The target is a bacterial carrier domain-containing protein.

Target sequence: MNLIQEKVLVVSVLNWIKERKLPPNCDAADITEEIDLVTDGVLDSMGLVDLLLFVEEQTGRPIDLITVEPKDVCVVKNLCRIALGNQLPKNTDGCEQEEHGRRDVLTAGGQV

Starting minibinder sequence: NRRERERRERMNMKIIYEAVRRYRRVLRRLRREGGLSREEIEVVEAILEYLADEFLALVRALLA

Predicted complex (target, then binder):
């Protein structure tokens, strides 16, 4: 469902961040999906806004800044999950699909 | 009222973000077409930096 898309988006975002000029205290090896872009000073103000614009362009969906937690927007993996969660508004004809999208198909007897 | 201040800050974040998105699209188009002077580009970029700084300040306020 969305784990592959989430991973692809995360890679795209990480590459996007690394293509920018990083601050002196931030090594490219430290740029992982778990980094906090604001607290660790990875992006300046324009960089943060440009990242959100990049993510919206990649997913084709707006990020709802009213409802999301700000700390989630600042962490790459959480931002990507939020952006893709807004991408799945539809309910398909499958009992295994969850509203918030991922499931993890824990349904097959508690494994997968 | 902390909850009401946070709601207002989130709304301001959204408004600023939407303004930056619109201005960057317009600026990107006009730069490609050559419709702006160097001074006009510098003014628009300064406005965008100011808005982005306000956006980040709001994010930091909500993180605290």
């Amino acid at each position: 469902m969305n784990l592959i898309q989430e991973k692809v988006l995360v890679v795209s975002v990480l590459n996007w961040i690394k293509e920018r000029k990083l601050p002196p205290n931030c090594d490219a090896a430290d740029i992982t999906e778990e980094i906090d872009l604001v607290t660790d000073g990875v992006l300046d103000s324009m960089g943060l806004v440009d990242l959100l614009l990049f993510v919206e362009e990649q997913t084709g969906r707006p990020i709802d800044l009213i409802t999301v937690e700000p700390k989630d927007v600042c962490v790459v993996k959480n931002l990507c999950r939020i952006a893709l969660g807004n991408q799945l508004p539809k309910n398909t004809d499958g009992c295994e699909q969850e509203e918030h999208g991922r499931r993890d198909v824990l349904t097959a007897g508690g494994q997968v | 009222n902390r909850r009401e201040r946070e709601r207002r800050e989130r709304m301001n974040m959204k408004i600023i973000y939407e303004a930056v998105r619109r201005y960057r699209r317009v600026l990107r188009r006009l730069r490609r077409e050559g419709g702006l002077s160097r001074e006009e580009i510098e003014v628009v970029e300064a406005i965008l930096e100011y808005l982005a700084d306000e956006f980040l300040a709001l994010v930091r306020a909500l993180l605290a």

All structures and effects on binding described here are computed by a model rather than measured.

## Variant 1: R21Y

Variant R21Y is predicted to behave as a compromised binder. In the starting design, which is the first baseline, R21 on binder helix 1 rests against target L53 and forms a salt bridge with target E56. Tyrosine keeps the L53 contact but has no positive charge to offer the glutamate. The lost salt bridge is the likely cost, and the mutation is discarded.

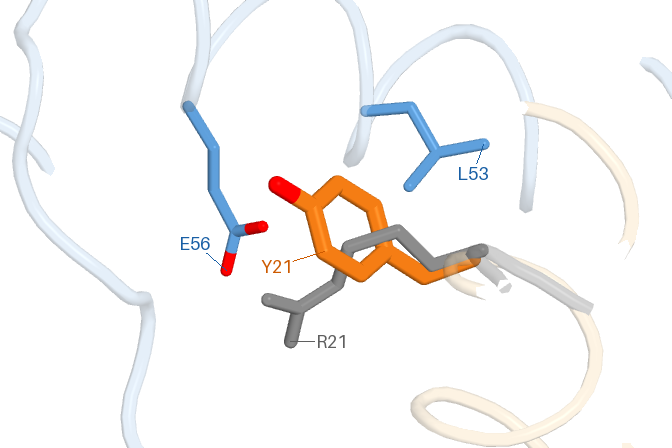
R21Y beside target L53 and E56, with the old side chain in gray, the new one in orange and target residues in blue. The close-ups each come from a single predicted structure, whose polar contacts are dashed; the discussion ignores those that don't recur across predictions.

## Variant 2: R10F

The predicted interaction between the target and the R10F variant suffers. Binder R10, on helix 1, touches target I66 and P70, hydrogen-bonds to the V68 backbone and pairs with E69. Phenylalanine lies against V68, E69 and P70 but can make neither polar bond. Binder M13 and K14 gain contacts nearby, while M11 and Y17 lose some. A ring seems a poor substitute for a polar group beside this target loop, and R10 stays.

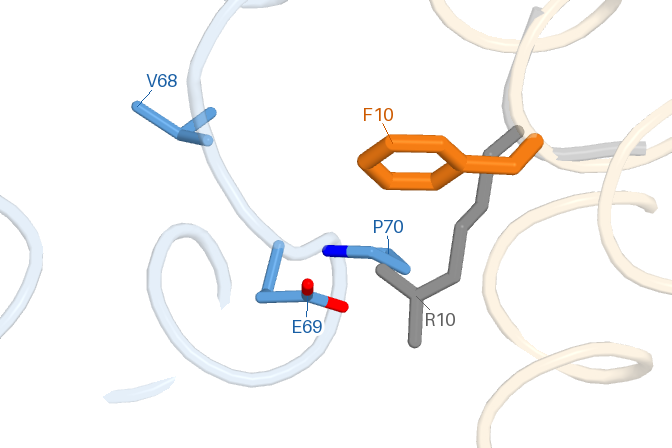
R10F with target V68, E69 and P70, the old binder superimposed on the new pose.

## Variant 3: R60I

The model predicts unaltered binding to the target for R60I. Arginine at this position on binder helix 2 leans on target V38, whereas isoleucine only grazes it. Binder M13 meanwhile gains a contact with target L65. Neither the arginine's charge nor its reach appears essential, but with nothing gained overall the baseline is kept.

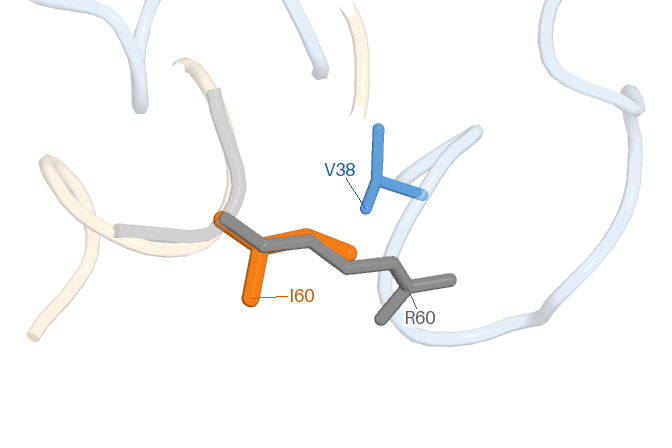
R60I next to target V38.

## Variant 4: R10Y

Variant R10Y is expected to be a weaker binder than the baseline. Unlike phenylalanine, tyrosine can hydrogen-bond, and it reaches the backbone of target L65 and V68 while touching P70. The salt bridge with E69 still disappears, and binder M11 and Y17 lose the same contacts as in R10F. Both rings therefore seem to unsettle helix 1 where the flexible, charged arginine fits, and R10 is retained.

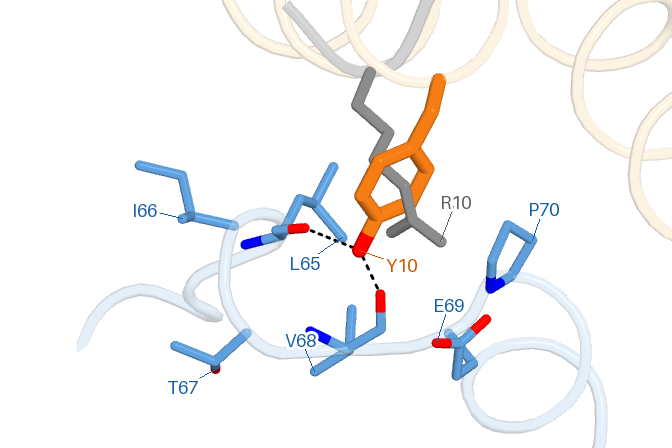
R10Y alongside the target stretch from L65 to P70.

## Variant 5: V59F

The modelled interaction between the target and the V59F variant benefits. Valine on binder helix 2 only brushes target V38, L48, P70 and C74. Phenylalanine packs against all of them and also reaches V73. These residues form a largely nonpolar pocket, and the gain probably comes from filling space that valine leaves empty, with no other contact given up. V59F becomes the baseline.

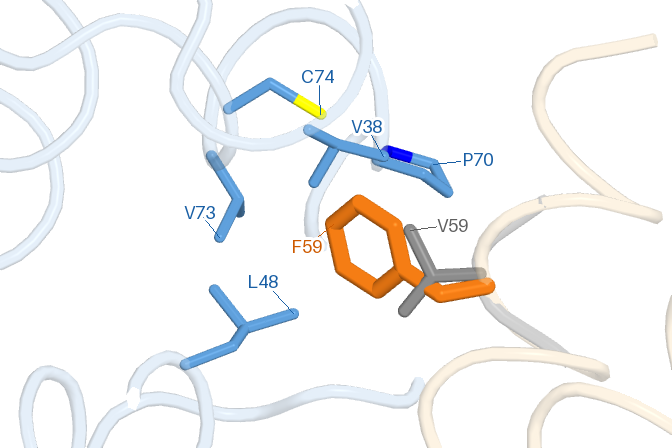
V59F among target V38, L48, P70, V73 and C74.

## Variant 6: L63M

For L63M, the model returns essentially unchanged binding. In the new baseline, L63 near the end of binder helix 2 contacts target V38, P70, K71 and C74. Methionine keeps all but V38. The two side chains are similar in size and both nonpolar, which may explain why either serves here. Leucine stays.

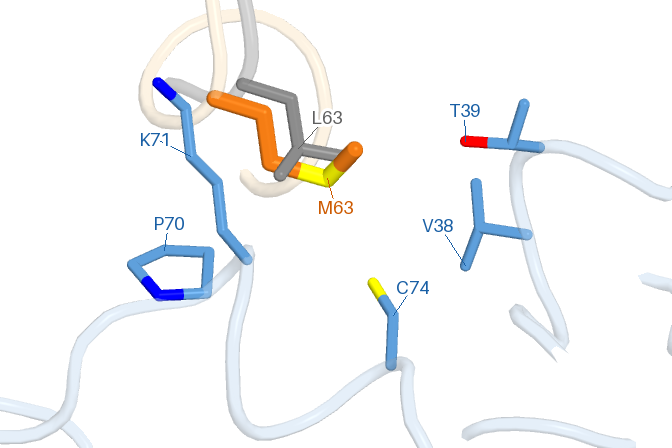
L63M with target V38, T39, P70, K71 and C74.

## Variant 7: L48F

Variant L48F behaves as a poorer binder in the prediction. Binder L48, on helix 2, makes only glancing contact with target M46, while phenylalanine presses against M46, V49 and D50. Binder R28 gains a salt bridge with target E57, but binder R24 loses its contact with M46. The ring may crowd R24 and place nonpolar bulk against the charged D50. Added contact does not ensure a better fit, and the mutation is dropped.

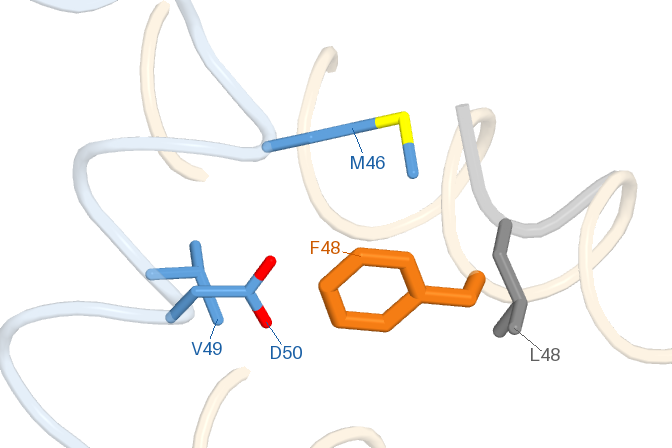
Binder mutation L48F against target M46, V49 and D50.

## Variant 8: R24K

The computed interaction between the target and the R24K variant improves. Arginine on binder helix 1 forms a salt bridge with target D50 and touches M46. Lysine preserves the bridge and lies against L53 instead, while binder L56 loses contact with target V38. The slimmer side chain may sit more comfortably here, although such small shifts do not clearly explain the gain. R24K joins V59F in the baseline.

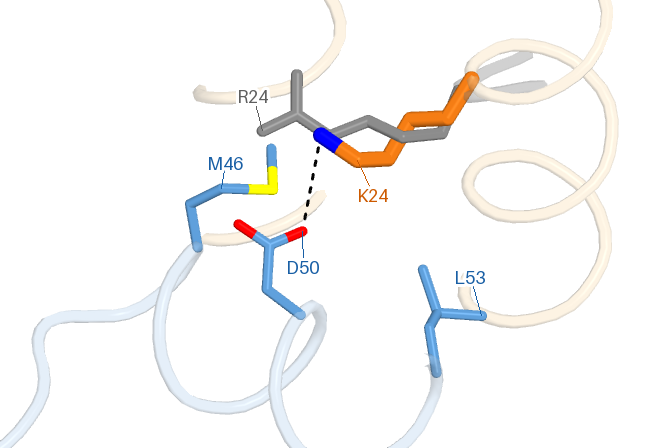
R24K with target M46, D50 and L53.

## Variant 9: M13N

The model predicts impaired binding for M13N. Position 13, on binder helix 1, is only in marginal contact with target L65 as either residue. Elsewhere, binder F59 loses target L48 and binder R10 loses a hydrogen bond to the L65 backbone, although binder K24, L56 and R60 gain contacts. The effect is probably indirect, perhaps because asparagine supports a helix less well than methionine. M13 stays.

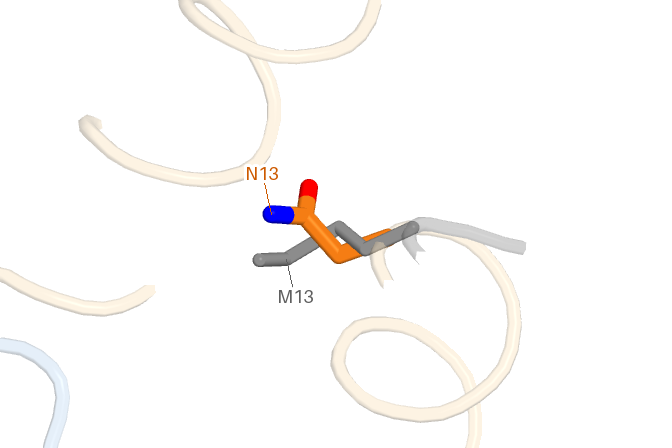
M13N, with no target residue close enough to be drawn.

## Variant 10: L62R

Variant L62R is predicted to be a severely compromised binder. Leucine on binder helix 2 sits against target P70. Arginine keeps that contact and adds a hydrogen bond to the V68 backbone, and binder L56 and L63 gain contact with target V38. However, binder R10 loses its bond to the target L65 backbone. A second positive charge at this loop may compete with R10, and it also replaces a nonpolar partner for the proline. L62 is retained.

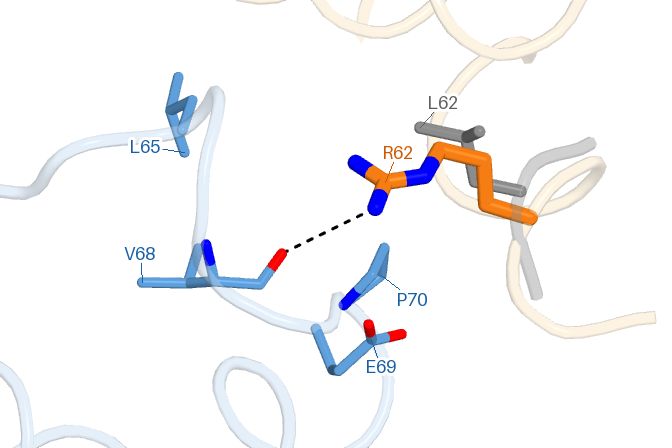
L62R near target L65, V68, E69 and P70.

## Variant 11: Y17F

The predicted interaction between the target and the Y17F variant is unaffected. Y17, on binder helix 1, packs against target V49, L52, L53, E56 and L65, and hydrogen-bonds to E56 and the backbone of L52 and L53. Phenylalanine keeps the packing and gives up those bonds. Binder L56 regains target V38 as binder K24 loses target L53. The ring appears to matter more than the hydroxyl, whose bonds may only repay the cost of leaving water. The baseline keeps tyrosine.

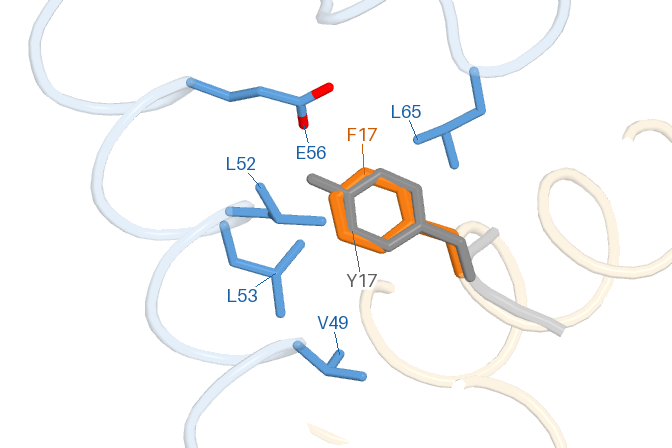
Y17F among target V49, L52, L53, E56 and L65.

## Variant 12: R60P

The model's prediction for R60P is greatly impaired binding. Binder R60 now only skims target V38, and proline makes no lasting target contact. Since isoleucine is tolerated here, the backbone is the likelier cause: proline lacks the amide hydrogen that a helix needs and may distort helix 2 right beside F59. Consistent with this, binder L63 loses target P70. Binder R10 and Y17 also lose backbone hydrogen bonds, while K24 and L56 gain contacts. The mutation is discarded.

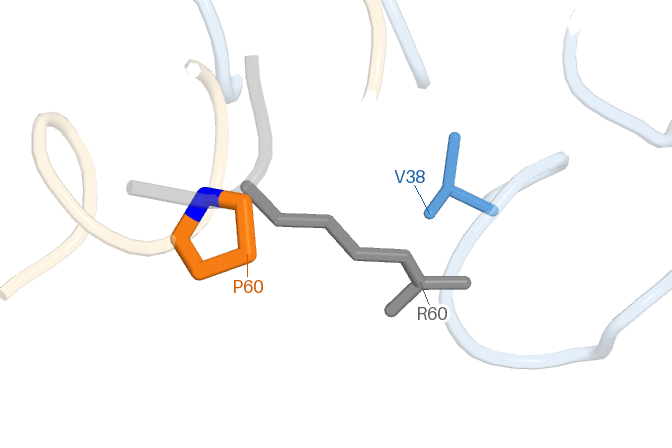
R60P beside target V38.

## Variant 13: V20A

Variant V20A is modelled as a weaker binder. Valine on binder helix 1 packs against target V49, which the shorter alanine scarcely reaches. Binder M13 gains contact with target L65, but R10 loses its bond to that residue's backbone. Trimming the side chain probably leaves a gap over the nonpolar V49, so V20 stays.

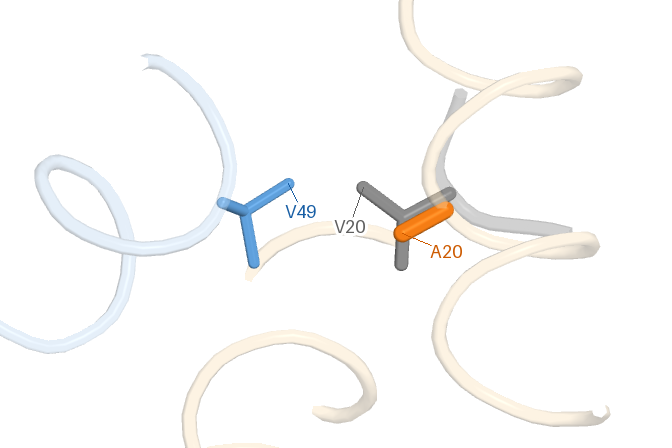
V20A with target V49, the old binder superimposed on the new pose.

## Variant 14: N1S and L36A

The computed interaction between the target and the N1S/L36A variant benefits. Position 1 is the binder's amino terminus, and position 36 lies in the loop between its helices. Neither has a lasting target contact before or after mutation, so the contacts do not explain the gain. An effect on the binder's own fold is possible, and neither mutation can be credited alone. Both enter the baseline.

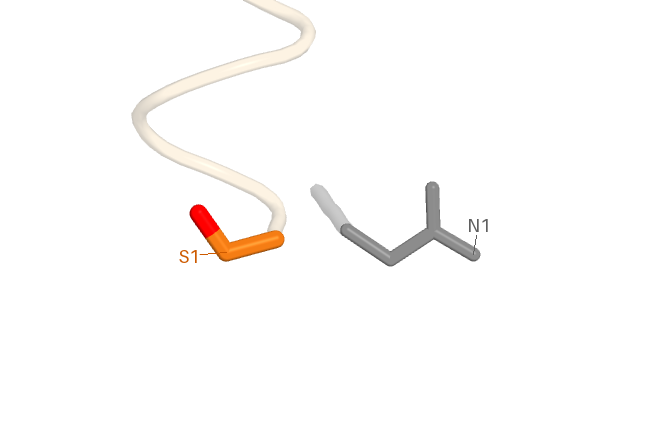
N1S, with no target residue near enough to be drawn.

## Variant 15: I16T and L63M

The model predicts unaltered binding for I16T with L63M. Position 16, on binder helix 1, has no persistent target contact as either residue. At position 63, leucine touches target P70, K71 and C74, whereas methionine retains only P70. Binder R10 also loses its bond to the target L65 backbone. As with L63M alone, the result suggests some latitude at the end of helix 2. Neither mutation is carried forward.

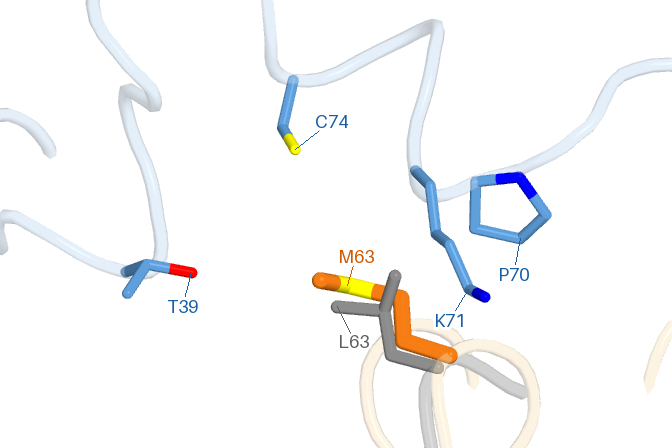
L63M with target T39, P70, K71 and C74.

## Variant 16: M13I

Variant M13I is expected to behave as a compromised binder. Isoleucine packs against target L65, which methionine only brushes. Binder R10 trades its L65 backbone bond for a salt bridge with target E69, and binder L63 gains target V38, but F59 loses target V38 and L48. Both the polar and the nonpolar replacement of M13 thus loosen F59 in its pocket, suggesting that methionine helps position the surrounding interface. M13 is retained.

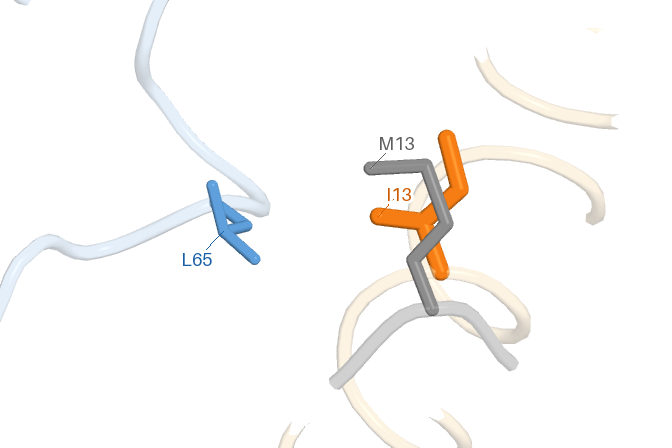
M13I next to target L65.

## Variant 17: E6R

The modelled interaction between the target and the E6R variant is essentially unchanged. Position 6, early in binder helix 1, has no lasting target contact with either charge. Binder R10, a turn away, gains a salt bridge with target E69, perhaps because E6 no longer competes for it. That bridge brings no net predicted benefit, and the baseline stands.

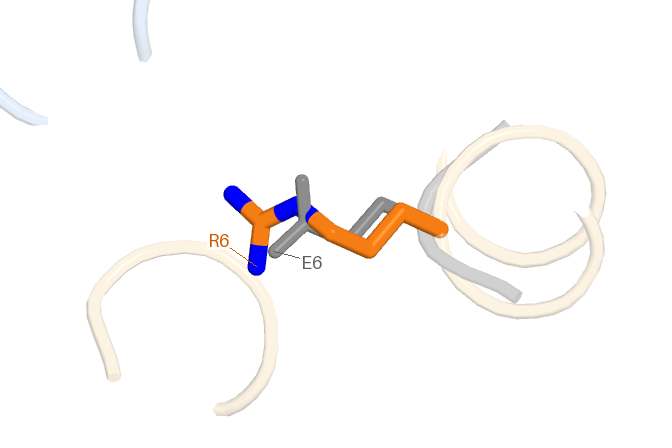
E6R, with the old binder superimposed on the new pose and no target residue close enough to be drawn.

## Variant 18: K24R

For K24R, the model predicts binding equivalent to the baseline. Restoring arginine keeps the salt bridge with target D50 but loses the L53 contact, and binder Y17 loses target V49. Because R24K is favorable earlier while its reversal is neutral here, any advantage of lysine seems uncertain or dependent on the rest of the sequence. The positive charge facing D50 is common to both. K24 stays.

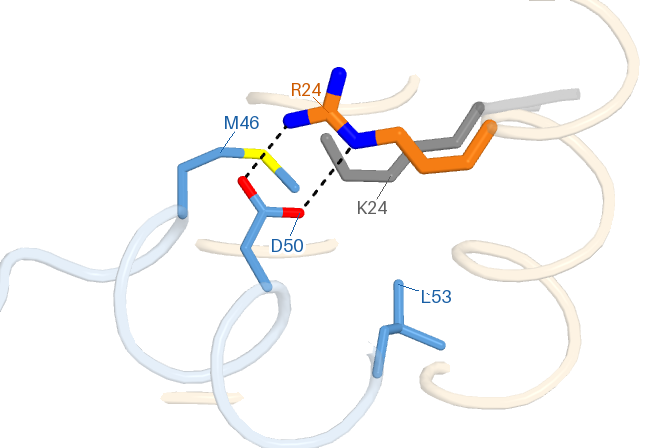
K24R with target M46, D50 and L53.

## What the target favors

The best design carries N1S, R24K, L36A and V59F. It is predicted to bind far better than the starting design, and its interface is modelled with confidence.

Final sequence: SRRERERRERMNMKIIYEAVRRYKRVLRRLRREGGASREEIEVVEAILEYLADEFLALFRALLA

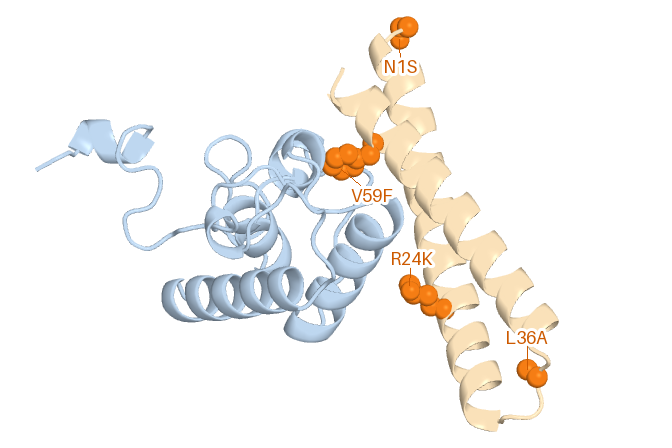
The final complex, with the target in pale blue, the binder in pale orange and side chains that differ from the start as orange spheres.

The predictions favor a nonpolar center supplied by both binder helices. Position 59 benefits from a large aromatic side chain in the pocket formed by target V38, L48, P70, V73 and C74. Position 17 takes either tyrosine or phenylalanine against target V49, L52, L53 and L65, and position 20 prefers valine to alanine over V49. Leucine suits position 62 beside target P70, while position 63 accepts leucine or methionine. Binder F55 also packs into this center, M11 and K14 touch target I66, and A52, D53 and L56 meet target S45, but none of these is tested by mutation.

Around that center, the predictions favor flexible, positively charged binder residues: R21 facing target E56, lysine or arginine at position 24 facing D50, and R10 bonding to the backbone of the target loop from L65 to V68. They disfavor the aromatic replacements tried at binder positions 10, 21 and 48, and the exchange of M13 for asparagine or isoleucine. The largest predicted losses come from arginine at position 62 and proline at position 60, so the end of helix 2 is best kept helical, with a nonpolar face toward the target.